# A helical minibinder against a Lachnospiraceae redoxin

The starting design is an 83-residue minibinder that meets its target, a redoxin from Lachnospiraceae, with its N-terminal loop and its third and fourth helices. All structures and effects described here are computed predictions, and real binding may differ.

Target sequence: MKKLFVFSMAVMMAGAISACNAGGKAATDASTSTESQADSKQAAAGKSEESKKEDVKFPEFNAKTVEGDEIGSDVFKDSKLTVVNVWGSWCGPCVQEIPELQKLSENMKDKNVKVIGMAQDAGSDFQAVKEILDKNKVTYQNIIPSGTTEEFVMSLQAFPTTFFVDSEGKILYAIQGSKNLEGFTQIIEDLLAKM

Starting binder: QYLLPDLSREDVVARLEEIFRYYPDPEVEALIRRLLKDPEKAEAMRRYVRVYKPEFEHKYRNGNRPAAERAFRFLAEKAAALQ

Folding the sequences together gives this model.
């Protein structure tokens, strides 16, 4: 259990971070945080980019869903690609993108792509999570974080965060921040073309 | 996008004080402060505070006191489980 805390440092957003920062918020605090990073990053400037993002697997898990079922990491074997959306009922941008994810799930039904959610606060506020899912007529499964999935969610730096996972559980891509249907679709098409 | 702040020890203490101002619980507060000093458990405890504080604030500020209390009790349960 404790060893799973360390894997989260290897889950770096593969280029999607720059797209999420296009909103202009990421630069607001540059003045104070630059001093500490400058010391260590200058020393390691030649090594920082290639090895951090490769061969990261989604944690193995067994959990329950909001819908009352059991789900495990073997769910990834059901599809060529699985889209895992991590969200919370308290997160406005998360809730705003849910209708787009529902449409994505419907559009991908025949394309060997599965959408699943992971609702951070489903354990502490099941009713709020359920109401949001019902209001948006969500039909894809939503994991209630527990054990390894809870630790994984607690390691994230932003909400929403969406992972694109292959049939072997490898994280191929991840994005921070909300997307619309077209953005999700383009990412999926690009990934499928490489597989 | 809801970007979570990068926590330092000082930032975590300030967030704890804010939470416990609304829901005073000296036993839970003492437990969390002890966990933050434990080298094996401090990182997990900081992550819980980082995620649960914005959840709590949203529910409290929107007048949803029962949900805010449940979020607080969930944080307390996570601290107890880390003991």
């Amino acid at each position: 259990m404790k060893k799973l805390f360390v894997f989260s440092m290897a889950v770096m957003m593969a280029g999607a971070i720059s797209a999420c920062n296009a909103g202009g918020k990421a630069a607001t605090d540059a003045s104070t945080s630059t001093e500490s990073q400058a010391d260590s990053k200058q020393a390691a400037a030649g090594k920082s980019e290639e090895s951090k993002k490769e061969d990261v697997k989604f944690p193995e898990f067994n959990a329950k869903t909001v819908e009352g079922d059991e789900i495990g990491s073997d769910v990834f074997k059901d599809s060529k690609l699985t889209v895992v959306n991590v969200w919370g009922s308290w997160c406005g941008p998360c809730v705003q993108e849910i209708p787009e994810l529902q449409k994505l799930s419907e559009n991908m039904k025949d394309k060997n792509v599965k959408v699943i959610g992971m609702a951070q606060d489903a354990g502490s506020d099941f009713q709020a999570v359920k109401e949001i899912l019902d209001k948006n007529k969500v039909t894809y499964q939503n994991i209630i974080p527990s054990g390894t999935t809870e630790e994984f969610v607690m390691s994230l730096q932003a909400f929403p965060t969406t992972f694109f996972v292959d049939s072997e559980g490898k994280i191929l891509y991840a994005i921070q921040g909300s997307k619309n249907l077209e953005g999700f679709t383009q990412i999926i098409e690009d990934l499928l073309a490489k597989m | 996008q809801y970007l979570l702040p990068d926590l330092s020890r000082e930032d975590v203490v300030a967030r704890l004080e804010e939470i416990f101002r609304y829901y005073p619980d000296p036993e839970v507060e003492a437990l969390i402060r002890r966990l933050l000093k434990d080298p094996e458990k401090a990182e997990a405890m900081r992550r819980y505070v980082r995620v649960y504080k914005p959840e709590f604030e949203h529910k409290y500020r929107n007048g949803n006191r029962p949900a805010a209390e449940r979020a607080f009790r969930f944080l307390a349960e996570k601290a107890a489980a880390l003991q």

The binder's opening loop pairs with a target loop through backbone hydrogen bonds, from Y2 to target F159 and from L4 to target Q157. Helix 3 gathers R47, Y48, V51 and Y52 around target M154, then sets P54, E55 and H58 against target W90. Salt bridges join binder K59 to target D121 and D125, binder R70 to target D125, and binder K78 to target E150.

Each trial modifies the best design so far, called the reference, and is compared with it. Replacements are always in the binder.

## 1. V13I and A71V

With V13I and A71V, predicted binding rises. Position 13, in helix 1, has no lasting target contact with either side chain, and position 71, in helix 4, only grazes target S124 before and after.

Both replacements add hydrophobic bulk, which may adjust how the helices fit together. The binder shifts, bringing its Y52 against target S124 and its E55 near the similarly charged target D125. Binder R47 leaves target S155, and K78 keeps its salt bridge to target E150 but loses the close packing. Neither replacement can be credited separately, and both enter the reference.

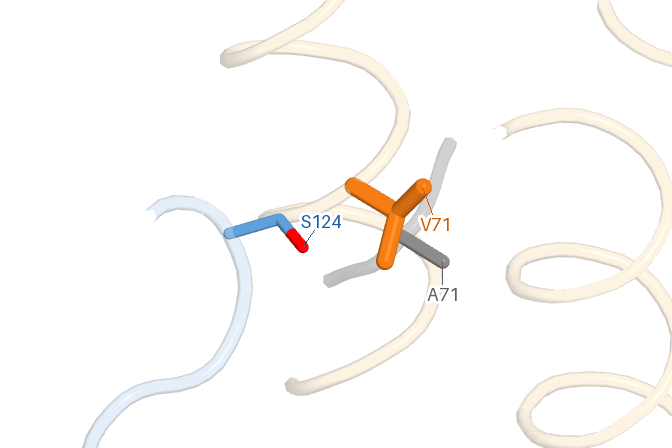
A71V beside target S124, with the old side chain in gray, the new in orange and the target in blue. Dashes in these pictures mark polar contacts in a single prediction; only those that persist from model to model count as bonds in the text.

## 2. R50E and K78Y

For R50E with K78Y, the computed verdict on binding is strongly unfavorable. In the reference, R50 in helix 3 donates hydrogen bonds to the backbone of target M154 and L156, while K78 in helix 4 pairs with target E150. Glutamate cannot donate those bonds, and tyrosine lacks the positive charge. The variant has no reliable placement on the target, and either loss could be responsible.

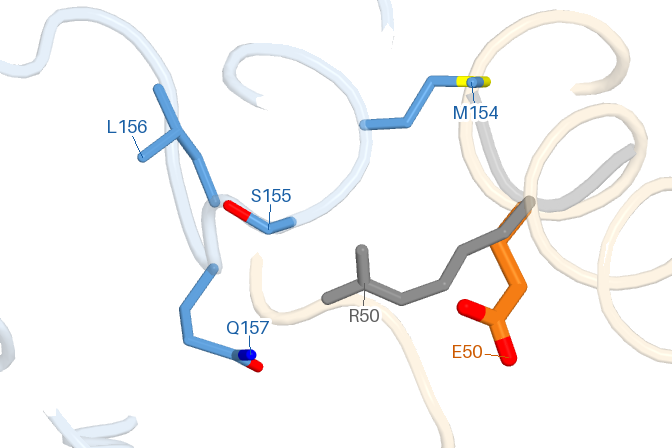
R50E near target M154, S155, L156 and Q157, with the variant overlaid on the reference pose.

## 3. K37R

K37R seems to hurt predicted binding. Neither lysine nor arginine holds a target contact from this helix 2 position, and the charge is unchanged. The binder nevertheless moves: its Y52 trades target S124 for M154, and its K78 packs against target E150. The contacts do not reveal why so mild a change matters.

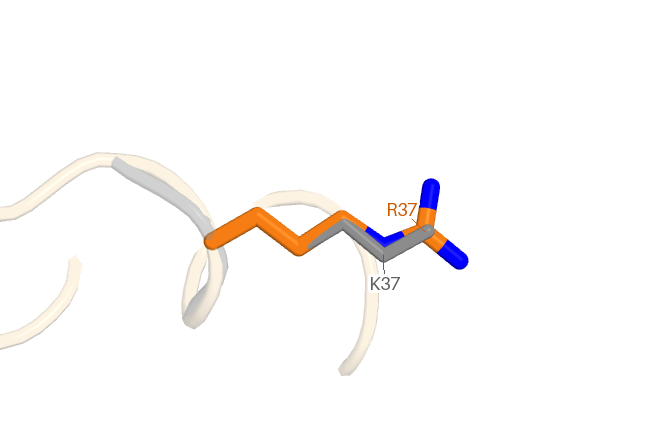
K37R, with the old binder overlaid on the new pose and no target residue near enough to show.

## 4. E40T

Given E40T, modelled binding drops. This helix 3 position makes no persistent target contact in either form. Binder Y52 again moves from target S124 to M154, in an arrangement resembling the start. Threonine suits helices less well than glutamate, so an indirect effect through helix 3 is plausible.

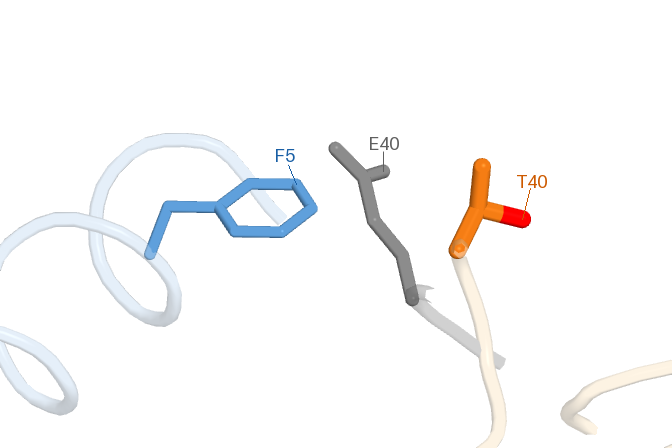
E40T, shown with target F5.

## 5. E55L

The prediction for E55L is strongly unfavorable. E55, in helix 3, rests against target W90 and D121 and hydrogen-bonds to target Q120 and S124. Leucine removes the possible repulsion from target D121 and D125, but its side chain forms no hydrogen bonds, and no dependable pose emerges. The polar bonds appear to outweigh the cost of neighboring negative charges.

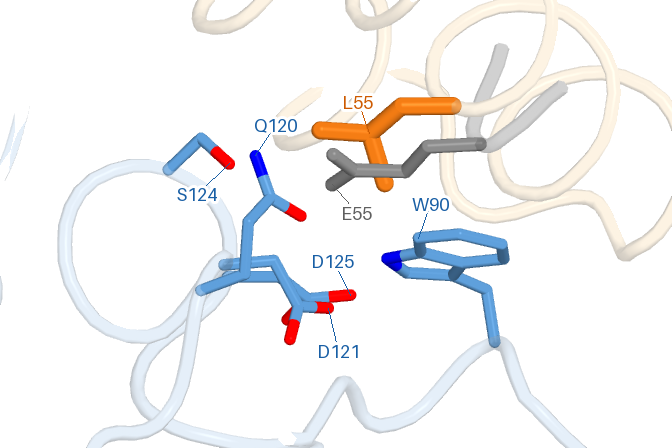
E55L among target W90, Q120, D121, S124 and D125.

## 6. Y2Q and R70P

Together, Y2Q and R70P appear to damage predicted binding severely. In the reference, Y2 lies against target W90 while its backbone bonds to target F159, and R70 pairs with target D125. Glutamine gives up the aromatic ring, and proline both removes a charge and risks distorting helix 4. The binder's placement becomes uncertain, and the two effects cannot be separated.

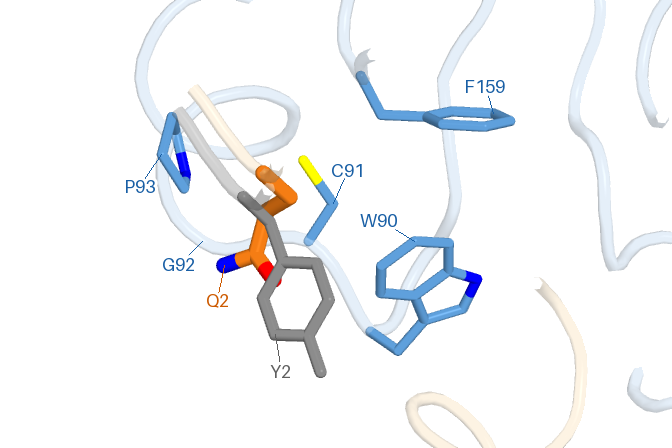
Y2Q beside target W90, C91, G92, P93 and F159.

## 7. Q1Y and Y48W

Expected binding falls sharply with Q1Y and Y48W. The terminal Q1 touches target G177 and hydrogen-bonds to its backbone, whereas tyrosine covers target A158 and G177 without that bond. At position 48 in helix 3, tryptophan keeps the contact with target M154. The binder shifts and its Y52 leaves target S124, perhaps to accommodate the larger side chains.

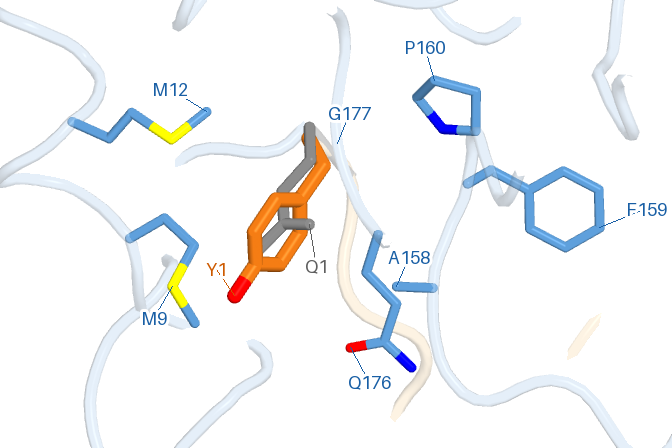
Q1Y near target residues including A158, Q176 and G177, with the old binder overlaid on the new pose.

## 8. Y48W

For Y48W alone, the computed verdict is unfavorable. Tryptophan retains target M154 and also reaches target E150, but the pose changes, so the wider ring may fit less well despite the added contact. The loss is smaller than in trial 7, suggesting that Q1Y adds to the harm in that pair.

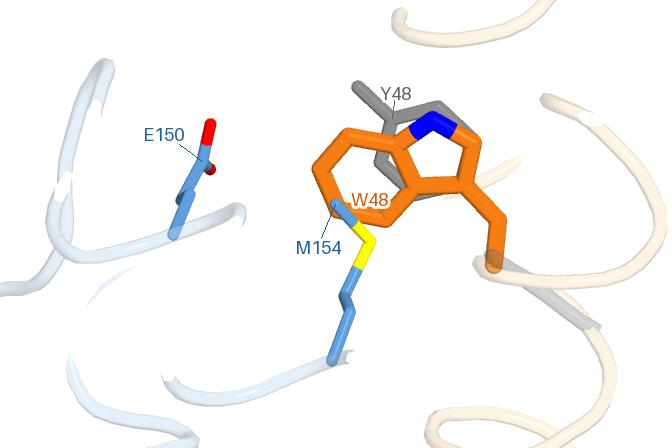
Y48W against target E150 and M154, with the old binder overlaid on the new pose.

## 9. L4K and A81L

L4K with A81L seems to weaken modelled binding. L4 nestles against target Q157 and F159 and shares a backbone hydrogen bond with Q157; lysine keeps none of this. The loop slips, with binder Q1 taking over from Y2 at target W90 and F159 and also touching target C91. Position 81, in helix 4, has no sustained target contact before or after, making L4K the likelier cause.

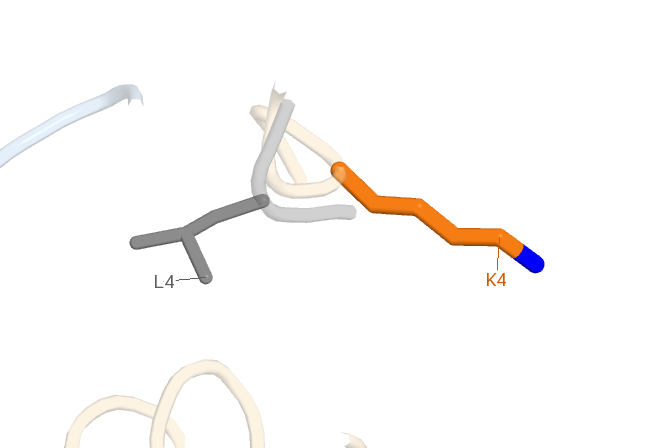
L4K, with the old binder overlaid on the new pose and no target residue close enough to draw.

## 10. E55H and H58A

With E55H and H58A, predicted binding drops steeply. Both original residues lean on target W90 from helix 3, and E55 also bonds to target Q120 and S124. Histidine probably cannot reproduce the carboxylate's bonding geometry, while alanine removes a ring from beside the tryptophan. No convincing pose results. This agrees with trial 5 but leaves the separate importance of H58 unresolved.

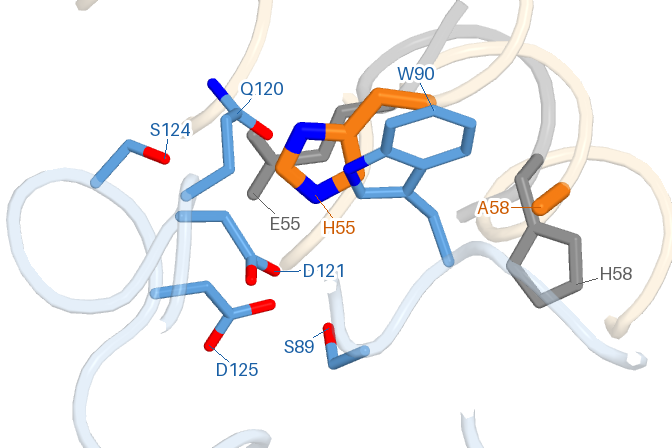
E55H and H58A among target S89, W90, Q120, D121, S124 and D125.

## 11. R47A

The modelled verdict on R47A is unfavorable. Arginine's long side chain lies against target M154 from helix 3, whereas alanine only brushes target M154 and M1. The binder shifts, and its Y52 loses target S124. A methyl group is probably too short to maintain the packing at this position.

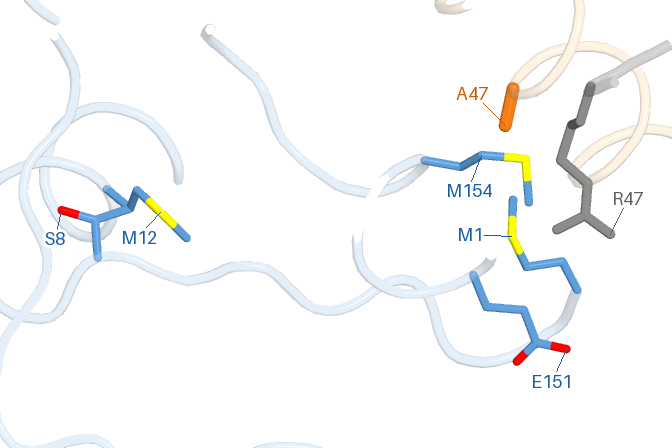
R47A with target M1, S8, M12, E151 and M154.

## 12. L4K

On its own, L4K seems to hurt predicted binding. Position 4 again loses target Q157 and F159. The backbone pairing slides by one residue, so that binder Q1 bonds to target F159 and binder L3 to target Q157, while Y2 leaves target W90 for A158. A81L is therefore not needed for the slip. Leucine's hydrophobic side chain apparently holds the loop in register.

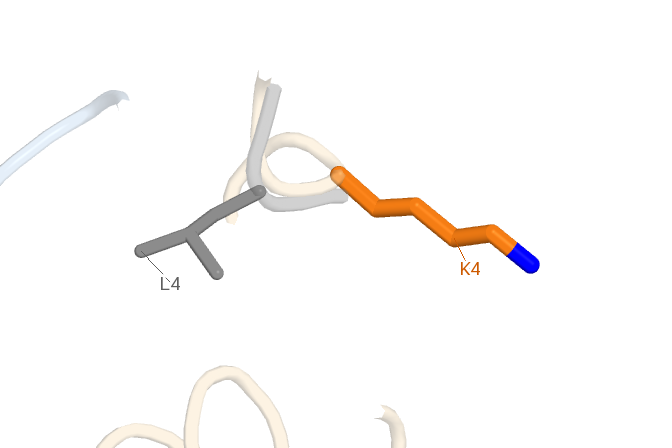
L4K alone, with the old binder overlaid on the new pose and no target residue within drawing range.

## 13. R47Y

Given R47Y, computed binding falls markedly. Tyrosine gives up arginine's contact with target M154 and meets target F5 instead. As the binder moves, its Y52 exchanges target S124 for M154, and its K59 gains a hydrogen bond to target S89. Together with trial 11, this suggests that a long, flexible, positive side chain suits position 47 better than a small or aromatic one.

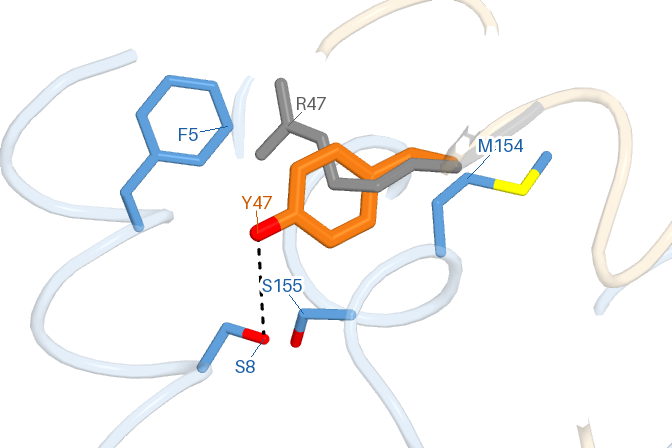
R47Y with target F5, S8, M154 and S155, the old binder overlaid on the new pose.

## 14. Y23F

For Y23F, the binding prediction is favorable. The replacement removes a hydroxyl from a loop residue, and neither ring has a stable target contact. Elsewhere, binder R47 gains a hydrogen bond to the backbone of target E151. A more hydrophobic ring may settle better within the binder, though the contacts do not establish that link. Y23F joins the reference.

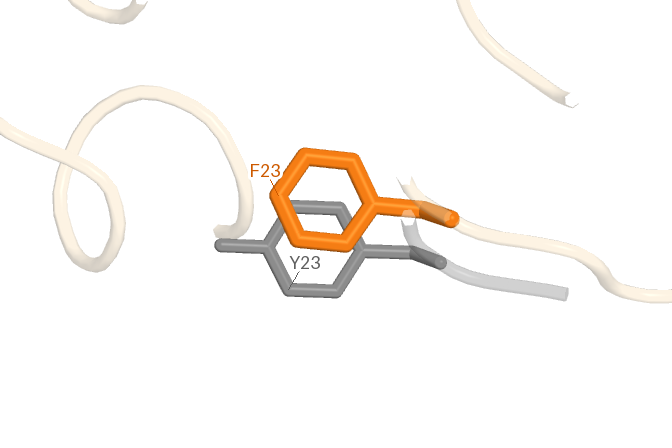
Y23F, with no target residue near enough to show.

## 15. K37R

In the updated reference, K37R appears to harm computed binding greatly. As in trial 3, neither side chain engages the target steadily, and here no other contact changes to account for the loss. Lysine is preferred in both backgrounds, despite arginine's matching charge.

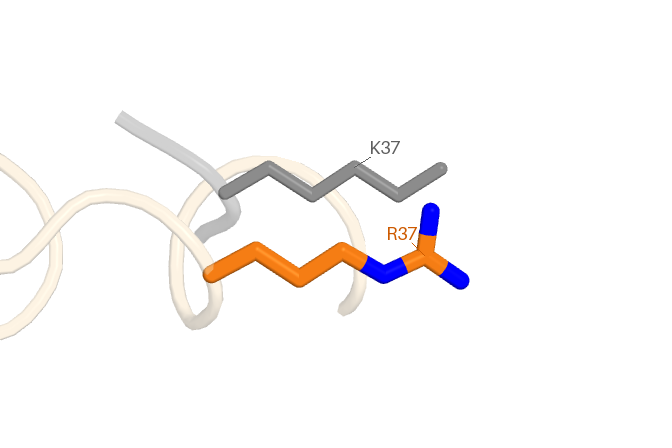
K37R, with no target residue close enough to draw.

## 16. K53F

With K53F, predicted binding rises. Position 53 sits between interface residues of helix 3, yet neither lysine nor phenylalanine makes a lasting target contact. Binder R47 adds a salt bridge to target E151. The ring may support the helix through packing inside the binder, an indirect and unproven explanation. K53F is kept.

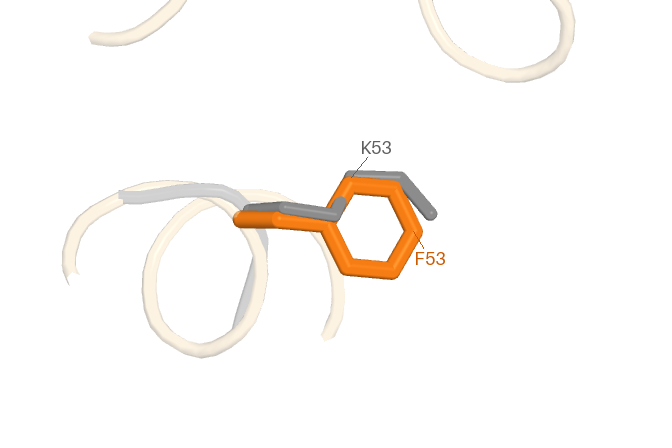
K53F, with the old binder overlaid on the new pose and no target residue near enough to show.

## The resulting design and what the target favors

The best design in the series carries V13I, Y23F, K53F and A71V. Its predicted binding is far better than that of the start, and its interface is modelled with confidence.

Final binder: QYLLPDLSREDVIARLEEIFRYFPDPEVEALIRRLLKDPEKAEAMRRYVRVYFPEFEHKYRNGNRPAAERVFRFLAEKAAALQ

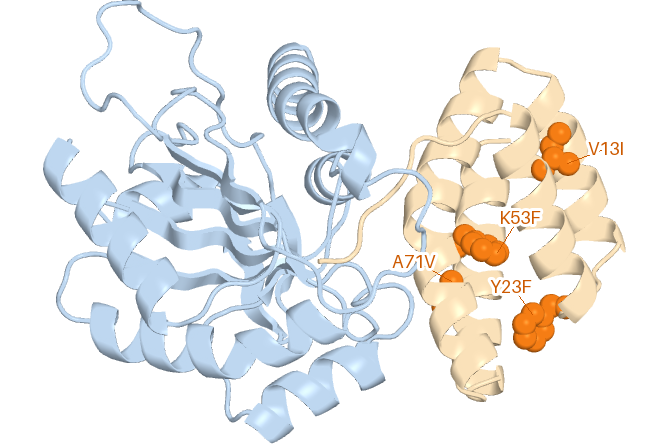
The final complex, with the target in pale blue, the binder in pale orange and the side chains of V13I, Y23F, K53F and A71V as orange spheres.

The predictions favor preserving the contact residues and adding hydrophobic character at certain supporting positions that scarcely meet the target. In the binder's opening loop, they favor leucine at position 4 against target Q157 and F159, keeping the aromatic Y2 beside target W90. In helix 3, they favor arginine at 47 for target E151 and M154, tyrosine at 48 for target E150 and M154, and a hydrogen-bonding glutamate at 55 for target Q120 and S124.

The modelled interface also uses binder R50 as a donor to the target backbone, H58 as a ring against target W90, and the positive K59, R70 and K78 opposite target D121, D125 and E150, although none of these is varied alone.

The predictions argue against lysine at binder position 4, alanine or tyrosine at 47, a larger ring at 48, and loss of the carboxylate at 55. They also disfavor K37R and E40T, so a position without target contacts is not necessarily free to vary.